# Mutating an antibody Fv against the toxin RelE

A protein surface that mixes hydrophobic and charged side chains poses an awkward problem: a binder must cover the former without stripping water from the latter and leaving them unpaired. The site studied here, on the addiction module toxin RelE from the Patescibacteria group, was such a surface. All structures and outcomes were computed, so every statement about binding is a prediction from a modelled interface, not a measurement.

Target sequence: MKVILTKHAEEKLKRKDIKKFKITKRKLRKFLENPRSRSKTKYGNFAVVDQIDQEHDVRIIYDIIEVGIKVITFHIARKQRYK

Starting Fv: VH: QVQLQQSGADLVRPGASVKLSCTASGFTFTFNLMHWVKQRPEQGLEWIGRIIPEFGDTKYAPKFQDKATLTADTSSNTAYLQLSSLTSEDTAVYYCGRIGLDVSWGQGTTLTVSS VL: DIVMTQSQKLMSTSVGDRVSITCKASQIVNTYLAWYQQKPGQSPKPLIYLASKRHTGVPDRFTGSGSGTDFTLTINNVQSDDLADYFCLQFKSYPHTFGAGTKLELK

Computed backbone of the complex, before any changes:
């Protein structure tokens, strides 16, 4: 599975508040391949959710394109008790 | 390794419908796009549309939006092209395949629409 | 729709020659262009993807070049096995569109 990031997503990985989570392209690929949950968004793209550390989840927004999977953005939020 | 096996040749009457199949082996069907292409000798290659099998998400060329219906069955790794209200213009070879990746197309299915 | 123009419908060549087949897009397609080879009675065979990357098993005498709107498939040291139809395909935008093809034949 080939994973491509938008310029926005690449720049977001470099933010100080994001760097502490040590998110790599390899880690994003693992989340995409075997997430806790996977869904279609109302905007026609797709989302996966998984636990990134003891207190936080990550939600990755992506498209499926001819050359692979395009990560549009991601969000990190405090862990939810509800699924 | 990756193979796409298409259903056999079909002969049908005008006004009928037909459902062509394309079965994938050697990869995970659910993470991919499956494209369909029509070829007639004098008309060249025409892109019909594509489906994302995991979600059933489709895009069609405008010319085929009222002619073709793309579906998929992930449990059997099979994509389907349904053609409705057949006319002689639908006589063609139909291919399934992936685009933009290092993967071969299926062998093609010949459809003949004849009275 | 993006129109793909292959200005030469038929090209005559000799074994050992170098030929260049062109494809022009009506709009910018960046590098989202593929080349296919087709022989009579066969399905199209992928040659080049992403404008310049060879598919597995394609000889290195096949070279794709270009970006944006102007693309070229070059065949060095043409072999008799290379006599076929060649199509370009843009996959930047929906609907994906093919060129009309260029037939390569012997003189």
């Amino acid at each position: 599975m080939k994973v491509i990031l938008t310029k926005h997503a690449e720049e977001k990985l470099k933010r100080k508040d994001i760097k502490k989570f040590k998110i790599t392209k390899r880690k994003l690929r693992k989340f995409l391949e075997n997430p806790r949950s996977r869904s279609k968004t109302k905007y026609g793209n797709f989302a996966v959710v998984d636990q990134i550390d003891q207190e936080h989840d990550v939600r990755i927004i992506y498209d499926i394109i001819e050359v692979g999977i395009k990560v549009i953005t991601f969000h990190i939020a405090r862990k939810q008790r509800y699924k | 390794q990756v193979q796409l096996q298409q259903s056999g040749a079909d002969l049908v009457r005008p006004g009928a419908s037909v459902k062509l199949s394309c079965t994938a082996s050697g990869f995970t069907f659910t993470f991919n796009l499956m494209h369909w292409v029509k070829q007639r000798p004098e008309q060249g290659l025409e892109w019909i549309g594509r489906i994302i099998p995991e979600f059933g998400d489709t895009k069609y060329a405008p010319k085929f939006q009222d002619k073709a219906t793309l579906t998929a069955d992930t449990s059997s790794n099979t994509a389907y092209l349904q053609l409705s209200s057949l006319t002689s213009e639908d006589t063609a070879v139909y291919y399934c395949g992936r685009i933009g990746l290092d993967v071969s197309w299926g062998q093609g299915t010949t459809l003949t629409v004849s009275s | 729709d993006i129109v793909m123009t292959q200005s030469q419908k038929l090209m005559s060549t000799s074994v050992g020659d170098r030929v260049s087949i062109t494809c022009k897009a009506s709009q910018i397609v960046n590098t989202y262009l593929a080349w296919y080879q087709q022989k009579p009675g066969q399905s199209p065979k992928p040659l080049i993807y992403l404008a310049s990357k060879r598919h597995t098993g394609v000889p290195d005498r096949f070279t794709g070049s270009g970006s944006g709107t102007d693309f070229t498939l070059t065949i060095n040291n043409v072999q008799s096995d290379d006599l076929a139809d060649y199509f370009c395909l843009q996959f930047k935008s929906y609907p994906h569109t093919f060129g009309a093809g260029t037939k390569l034949e012997l003189k």

The prefixes H: and L: mark the antibody's heavy and light chains, each numbered sequentially rather than by an antibody scheme; unprefixed residues belong to the target. Each mutant was made from, and compared with, the best design so far, termed the baseline.

## L:F91W/L:Y94S

In CDR-L3, L:F91 lay against the target loop residues E66 and V67, while L:Y94 hydrogen-bonded to E66. Predicted affinity fell when they became tryptophan and serine. The mutant could not be placed reliably, so its contacts were unknown, although the larger indole may have crowded the loop.

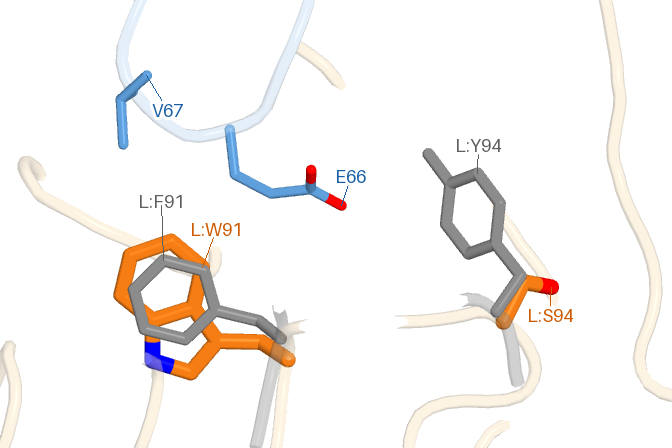
L:F91W/L:Y94S beside E66 and V67, with old side chains in gray, new ones in orange and target residues in blue. Each close-up shows one of several predicted models, with close polar atoms joined by dashes; some don't hold up in repeat predictions, and the text doesn't count them.

## H:L33F/H:I99A

H:L33 in CDR-H1 contacted I64, I65 and E66, and H:I99 in CDR-H3 also touched E66. Enlarging the first and trimming the second was predicted to be deleterious. No dependable pose emerged to distinguish crowding from lost packing.

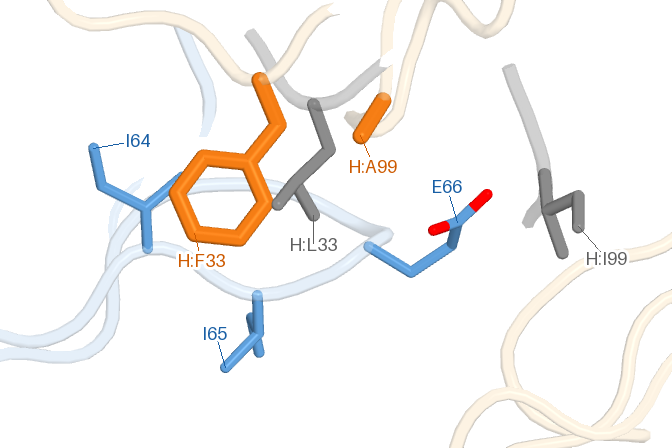
H:L33F/H:I99A with I64, I65 and E66.

## H:L33F/H:F55V

The same phenylalanine was paired with valine in place of H:F55, a CDR-H2 residue resting on R38, S39 and F46. Computed binding went down sharply, and the binding mode was uncertain. Valine probably could not cover the stretch of strand that the ring had spanned.

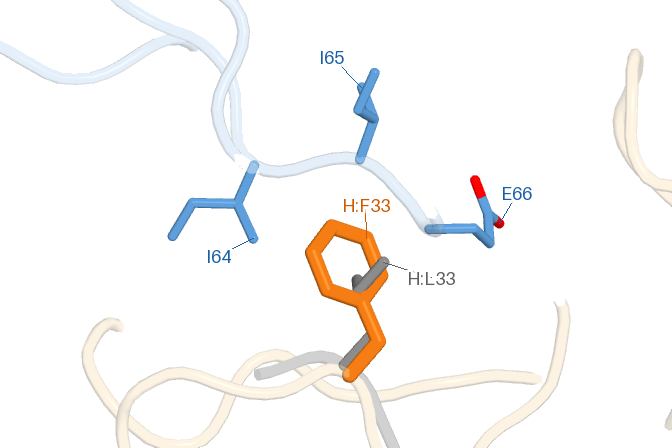
H:L33F near I64, I65 and E66, with the mutant laid onto the earlier design's pose.

## H:L33F/H:I99L

Here H:L33F accompanied an isomeric swap at H:I99, the neighbour of E66. Predicted affinity decreased greatly, again without a trustworthy pose. Why this pairing fared worse than the one with alanine was unclear.

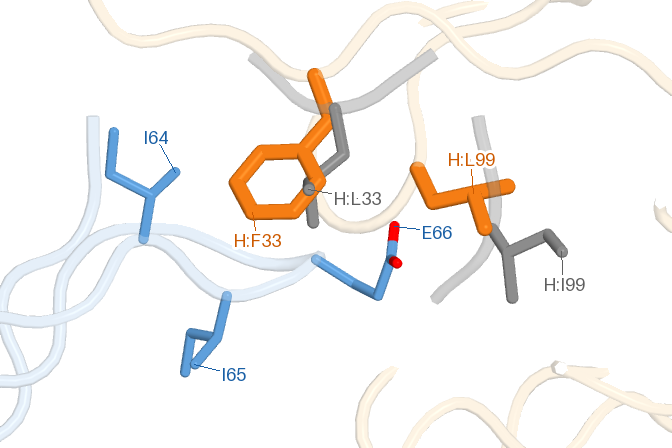
H:L33F/H:I99L alongside I64, I65 and E66.

## H:L33F/L:F91M

H:L33F was next combined with a flexible methionine replacing the L:F91 ring that met E66 and V67. Computed binding went down, and the model settled on no convincing arrangement. Four losses sharing H:L33F suggested that the ring fitted poorly beside I64, though it was never tested alone.

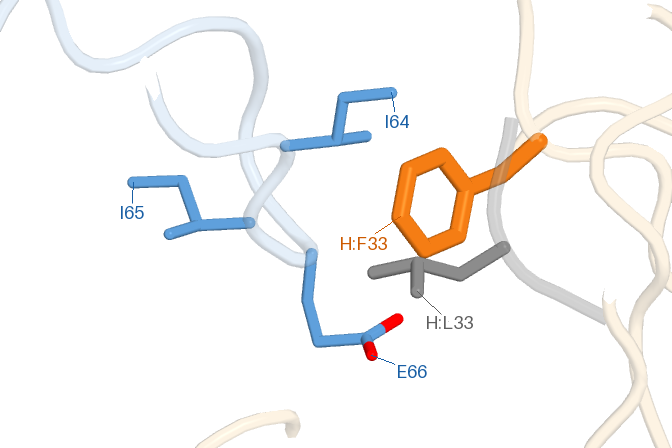
H:L33F next to I64, I65 and E66.

## H:L33E/H:G100P

Glutamate replaced the leucine lying on I64, I65 and E66, and proline replaced H:G100, which only grazed E66 and V67. The pair was predicted to be strongly deleterious. With no reliable structure, repulsion from E66 and a strained CDR-H3 backbone both remained plausible causes.

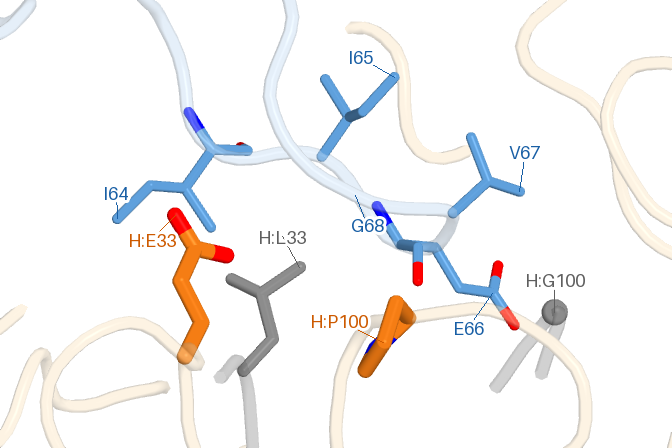
H:L33E/H:G100P with the target segment from I64 to G68.

## H:H35R/H:D57W

H:H35 sat against E66, and H:D57 in CDR-H2 formed a salt bridge with K40. With arginine and tryptophan in their places, predicted affinity fell. The complex was poorly defined; either bulky side chain might have been hard to accommodate, even though arginine complements glutamate in charge.

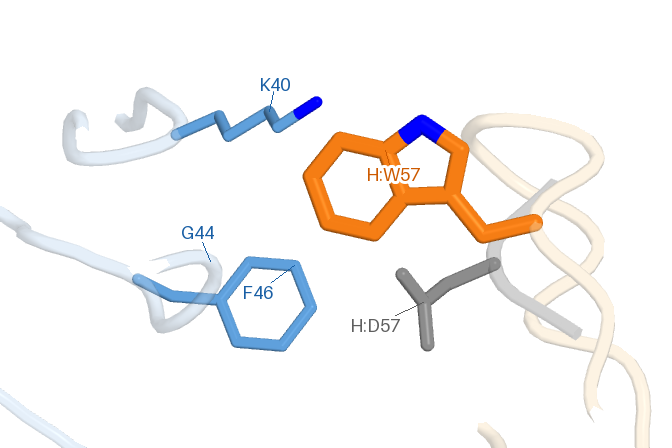
H:D57W near K40, G44 and F46.

## H:I52M/H:I99T

Two isoleucines were exchanged: H:I52, which contacted F46 and I64, and H:I99, beside E66. Predicted affinity decreased, and no pose could be trusted. Methionine's flexibility or threonine's polarity may have loosened the hydrophobic packing.

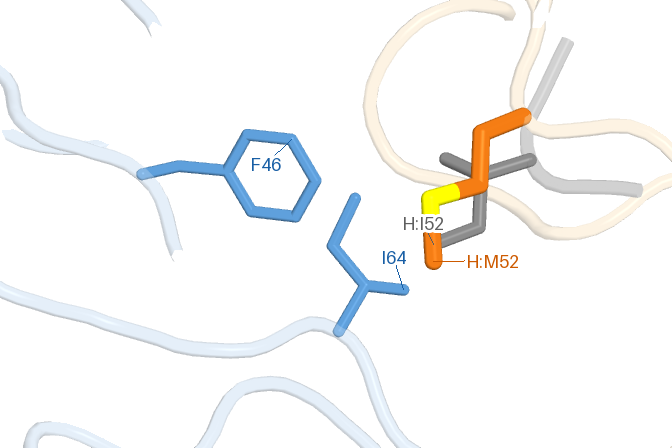
H:I52M with F46 and I64.

## H:L33Q/L:F91W

This mutant put an amide where H:L33 met I64, I65 and E66, and an indole where L:F91 met E66 and V67. Computed binding went down steeply, leaving the orientation unresolved. A polar group was probably ill suited to the two target isoleucines, although L:F91W may have contributed.

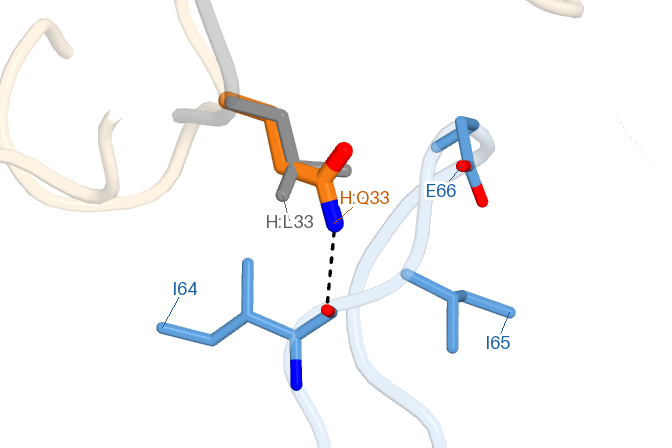
H:L33Q beside I64, I65 and E66.

## H:F31L/H:E54Q

H:F31 in CDR-H1 touched M1 and R38, and H:E54 in CDR-H2 formed a salt bridge with R38. Predicted affinity rose with leucine and glutamine, and this mutant became the baseline. H:L31 kept M1 and reached the helix at E33, while H:Q54 lay against R38 and hydrogen-bonded to Y62. An exposed salt bridge can be worth little in water, so the new contacts may have outweighed its loss, but neither mutation could be credited separately.

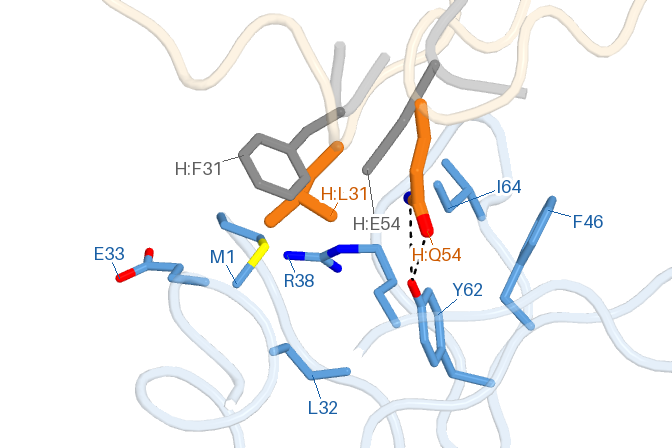
H:F31L/H:E54Q among M1, E33, R38, Y62 and neighbouring target residues.

## H:L31S/H:L101R

Serine replaced the leucine on M1 and E33, and arginine replaced H:L101, which contacted E66 and V67 from CDR-H3. The combination was predicted to be deleterious. H:S31 merely brushed I64, and H:R101 touched V67 without pairing with E66. Added contacts from L:F91 to V67 and L:H96 to E66 apparently did not offset the lost hydrophobic cover.

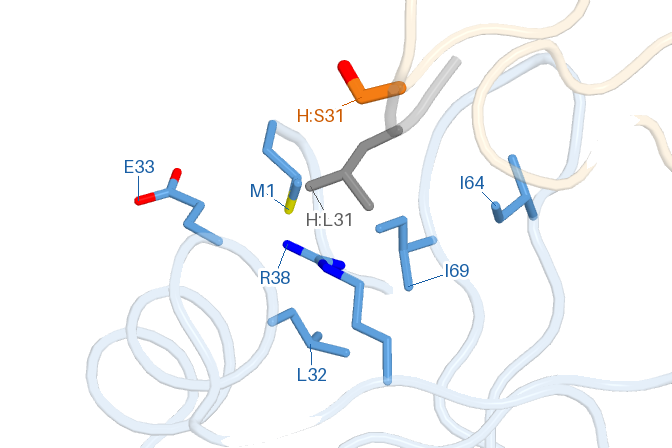
H:L31S with M1, E33, I64 and nearby target residues.

## H:I52R/H:G100F

H:I52, on F46 and I64, became arginine, and H:G100, at the fringe of E66 and V67, became phenylalanine. Computed binding went down. H:R52 kept F46 and formed a salt bridge with D63, H:F100 covered E66 and V67, and H:L31 reached L32 and I69. However, H:R52 left I64, H:F55 left R38, and the H:D57 bridge to K40 broke. Disturbing CDR-H2 probably cost more than the new contacts returned.

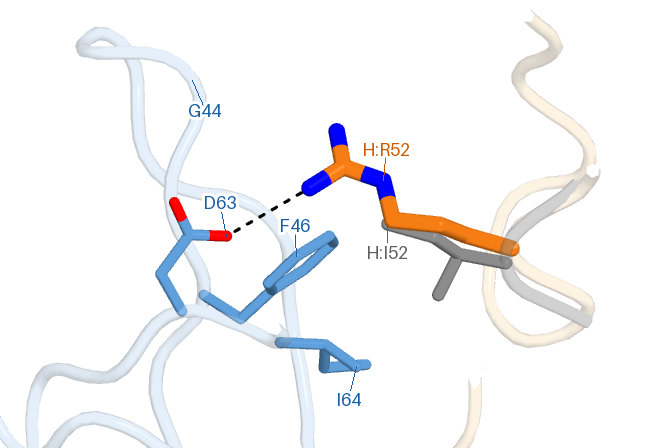
H:I52R with G44, F46, D63 and I64.

## H:D57V/L:Y94N

These mutations altered two polar partners, H:D57 of K40 and L:Y94 of E66. The result was predicted to be neutral, and the baseline was retained. H:V57 rested on F46, H:F55 gained K40, and L:N94 made no lasting contact. Either the original interactions were dispensable or the new packing compensated for them.

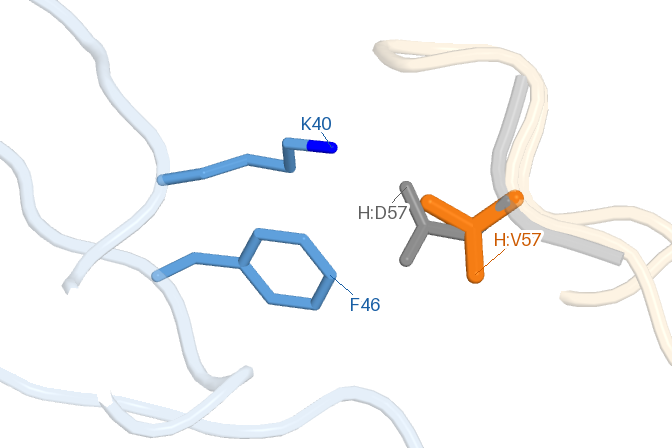
H:D57V near K40 and F46.

## H:L33P/L:H96Y

Proline replaced H:L33, which spanned I64, I65 and E66, and tyrosine replaced L:H96, a hydrogen-bond partner of E66. Predicted affinity increased, and both mutations were carried forward. H:P33 touched only I64, whereas L:Y96 both hydrogen-bonded to E66 and lay against it. H:T28 gained packing and a hydrogen bond with E33, and H:L31 reached L32, though the L:Y94 hydrogen bond, H:H35 packing on E66 and H:I52 contact with F46 were lost. Unlike phenylalanine, glutamate or glutamine, compact nonpolar proline may have let CDR-H1 settle toward the helix, but tyrosine could equally have supplied the gain.

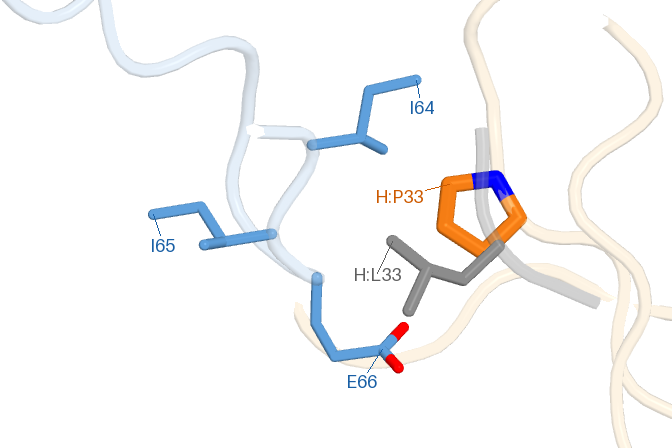
H:L33P beside I64, I65 and E66.

## H:D57E/H:L101I

H:D57, paired with K40, was lengthened by one methylene, and H:L101, on E66 and V67, became its β-branched isomer. This was predicted to be beneficial, giving a new baseline. H:E57 lay on F46 instead of bridging to K40, and H:I101 contacted V67 alone. H:L31 gained I64 and I69 while ceding M1 to H:N32. The benefit may have come from this closer seating of CDR-H1 on hydrophobic strand residues.

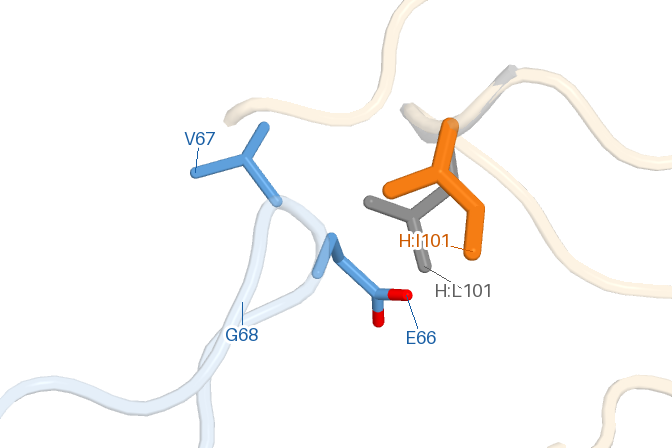
H:L101I with E66, V67 and G68.

## H:I101S/L:L50Y

H:I101 and the CDR-L2 residue L:L50 both contacted V67. With serine and tyrosine there, predicted affinity fell markedly. L:Y50 still met V67, but H:S101 had no stable partner, and H:R98 lost its hydrogen bond to the E66 backbone. H:T28 packing on E33 and H:N32 packing on M1 also disappeared, although H:L31 regained M1. Removing aliphatic cover from V67 may have unsettled the wider interface.

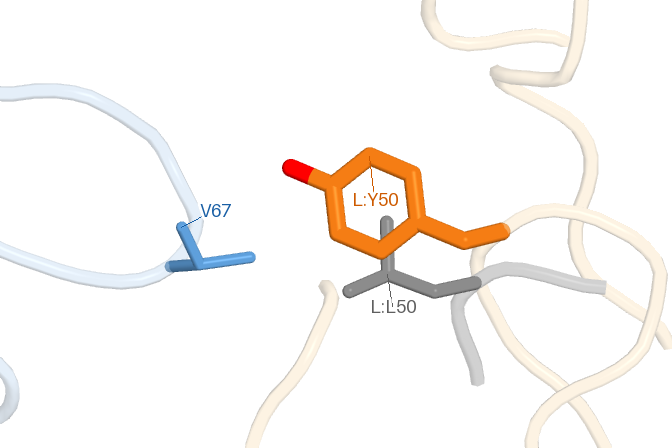
L:L50Y next to V67.

## H:T28S/H:I101L

H:T28, which touched and hydrogen-bonded to E33, lost its methyl group, while H:I101, on V67, reverted to leucine. Predicted affinity decreased. H:L101 retained V67, but H:S28 only skimmed M1 and E33. The methyl may have helped position the hydroxyl, although a preference for isoleucine at H:101 could also explain the result.

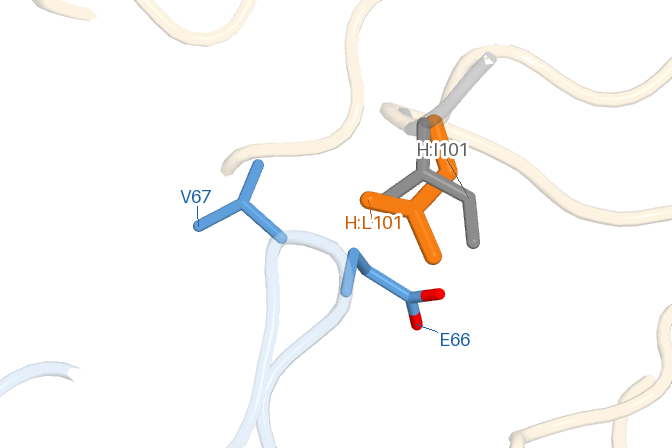
H:I101L with E66 and V67.

## The resulting design

The best design was the baseline established by H:D57E/H:L101I, which also carried H:F31L/H:E54Q and H:L33P/L:H96Y. Its predicted affinity was far higher than that of the starting Fv, and its interface was modelled with confidence.

Final Fv: VH: QVQLQQSGADLVRPGASVKLSCTASGFTFTLNPMHWVKQRPEQGLEWIGRIIPQFGETKYAPKFQDKATLTADTSSNTAYLQLSSLTSEDTAVYYCGRIGIDVSWGQGTTLTVSS VL: DIVMTQSQKLMSTSVGDRVSITCKASQIVNTYLAWYQQKPGQSPKPLIYLASKRHTGVPDRFTGSGSGTDFTLTINNVQSDDLADYFCLQFKSYPYTFGAGTKLELK

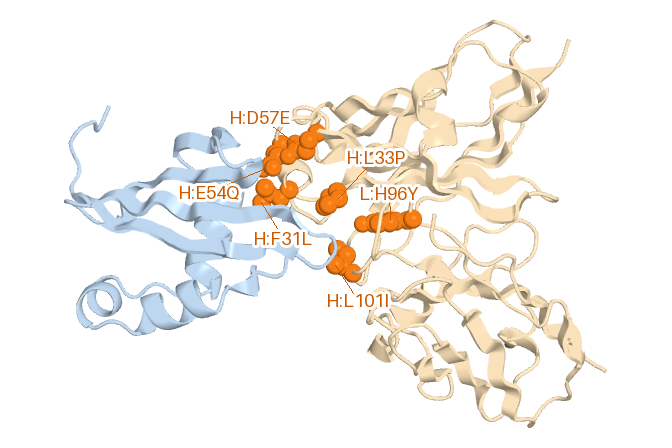
The final complex, with the target in pale blue, the binder in pale orange and side chains differing from the start as orange spheres.

## What the predictions favoured at this site

The predictions favoured aliphatic cover for the target's hydrophobic residues. Leucine at H:31 reached L32, I64 and I69, proline at H:33 and isoleucine at H:52 met I64, and isoleucine at H:101 shared V67 with leucine at L:50. An aromatic ring at H:55 spanned R38 to K40 and F46.

Polar partners were concentrated on E66, which took hydrogen bonds from H:H35 and L:Y96, a salt bridge and backbone hydrogen bond from H:R98, and packing from L:F91. Neutral hydrogen-bonding side chains served E33, through threonine at H:28, and Y62, through glutamine at H:54. The original salt bridges to R38 and K40 were not required, and L:K53 remained close to the like-charged K2, an untested possible liability.

Because mutations came in pairs, the warnings were provisional. The predictions disfavoured mutants with aromatic or polar residues at H:33, serine at H:28 or H:31, serine or arginine at H:101, valine at H:55, or tryptophan at H:57, and every mutant that altered H:I52, H:I99, H:G100 or L:F91. Overall, they favoured snug nonpolar packing and well-placed hydrogen bonds over added bulk or charge.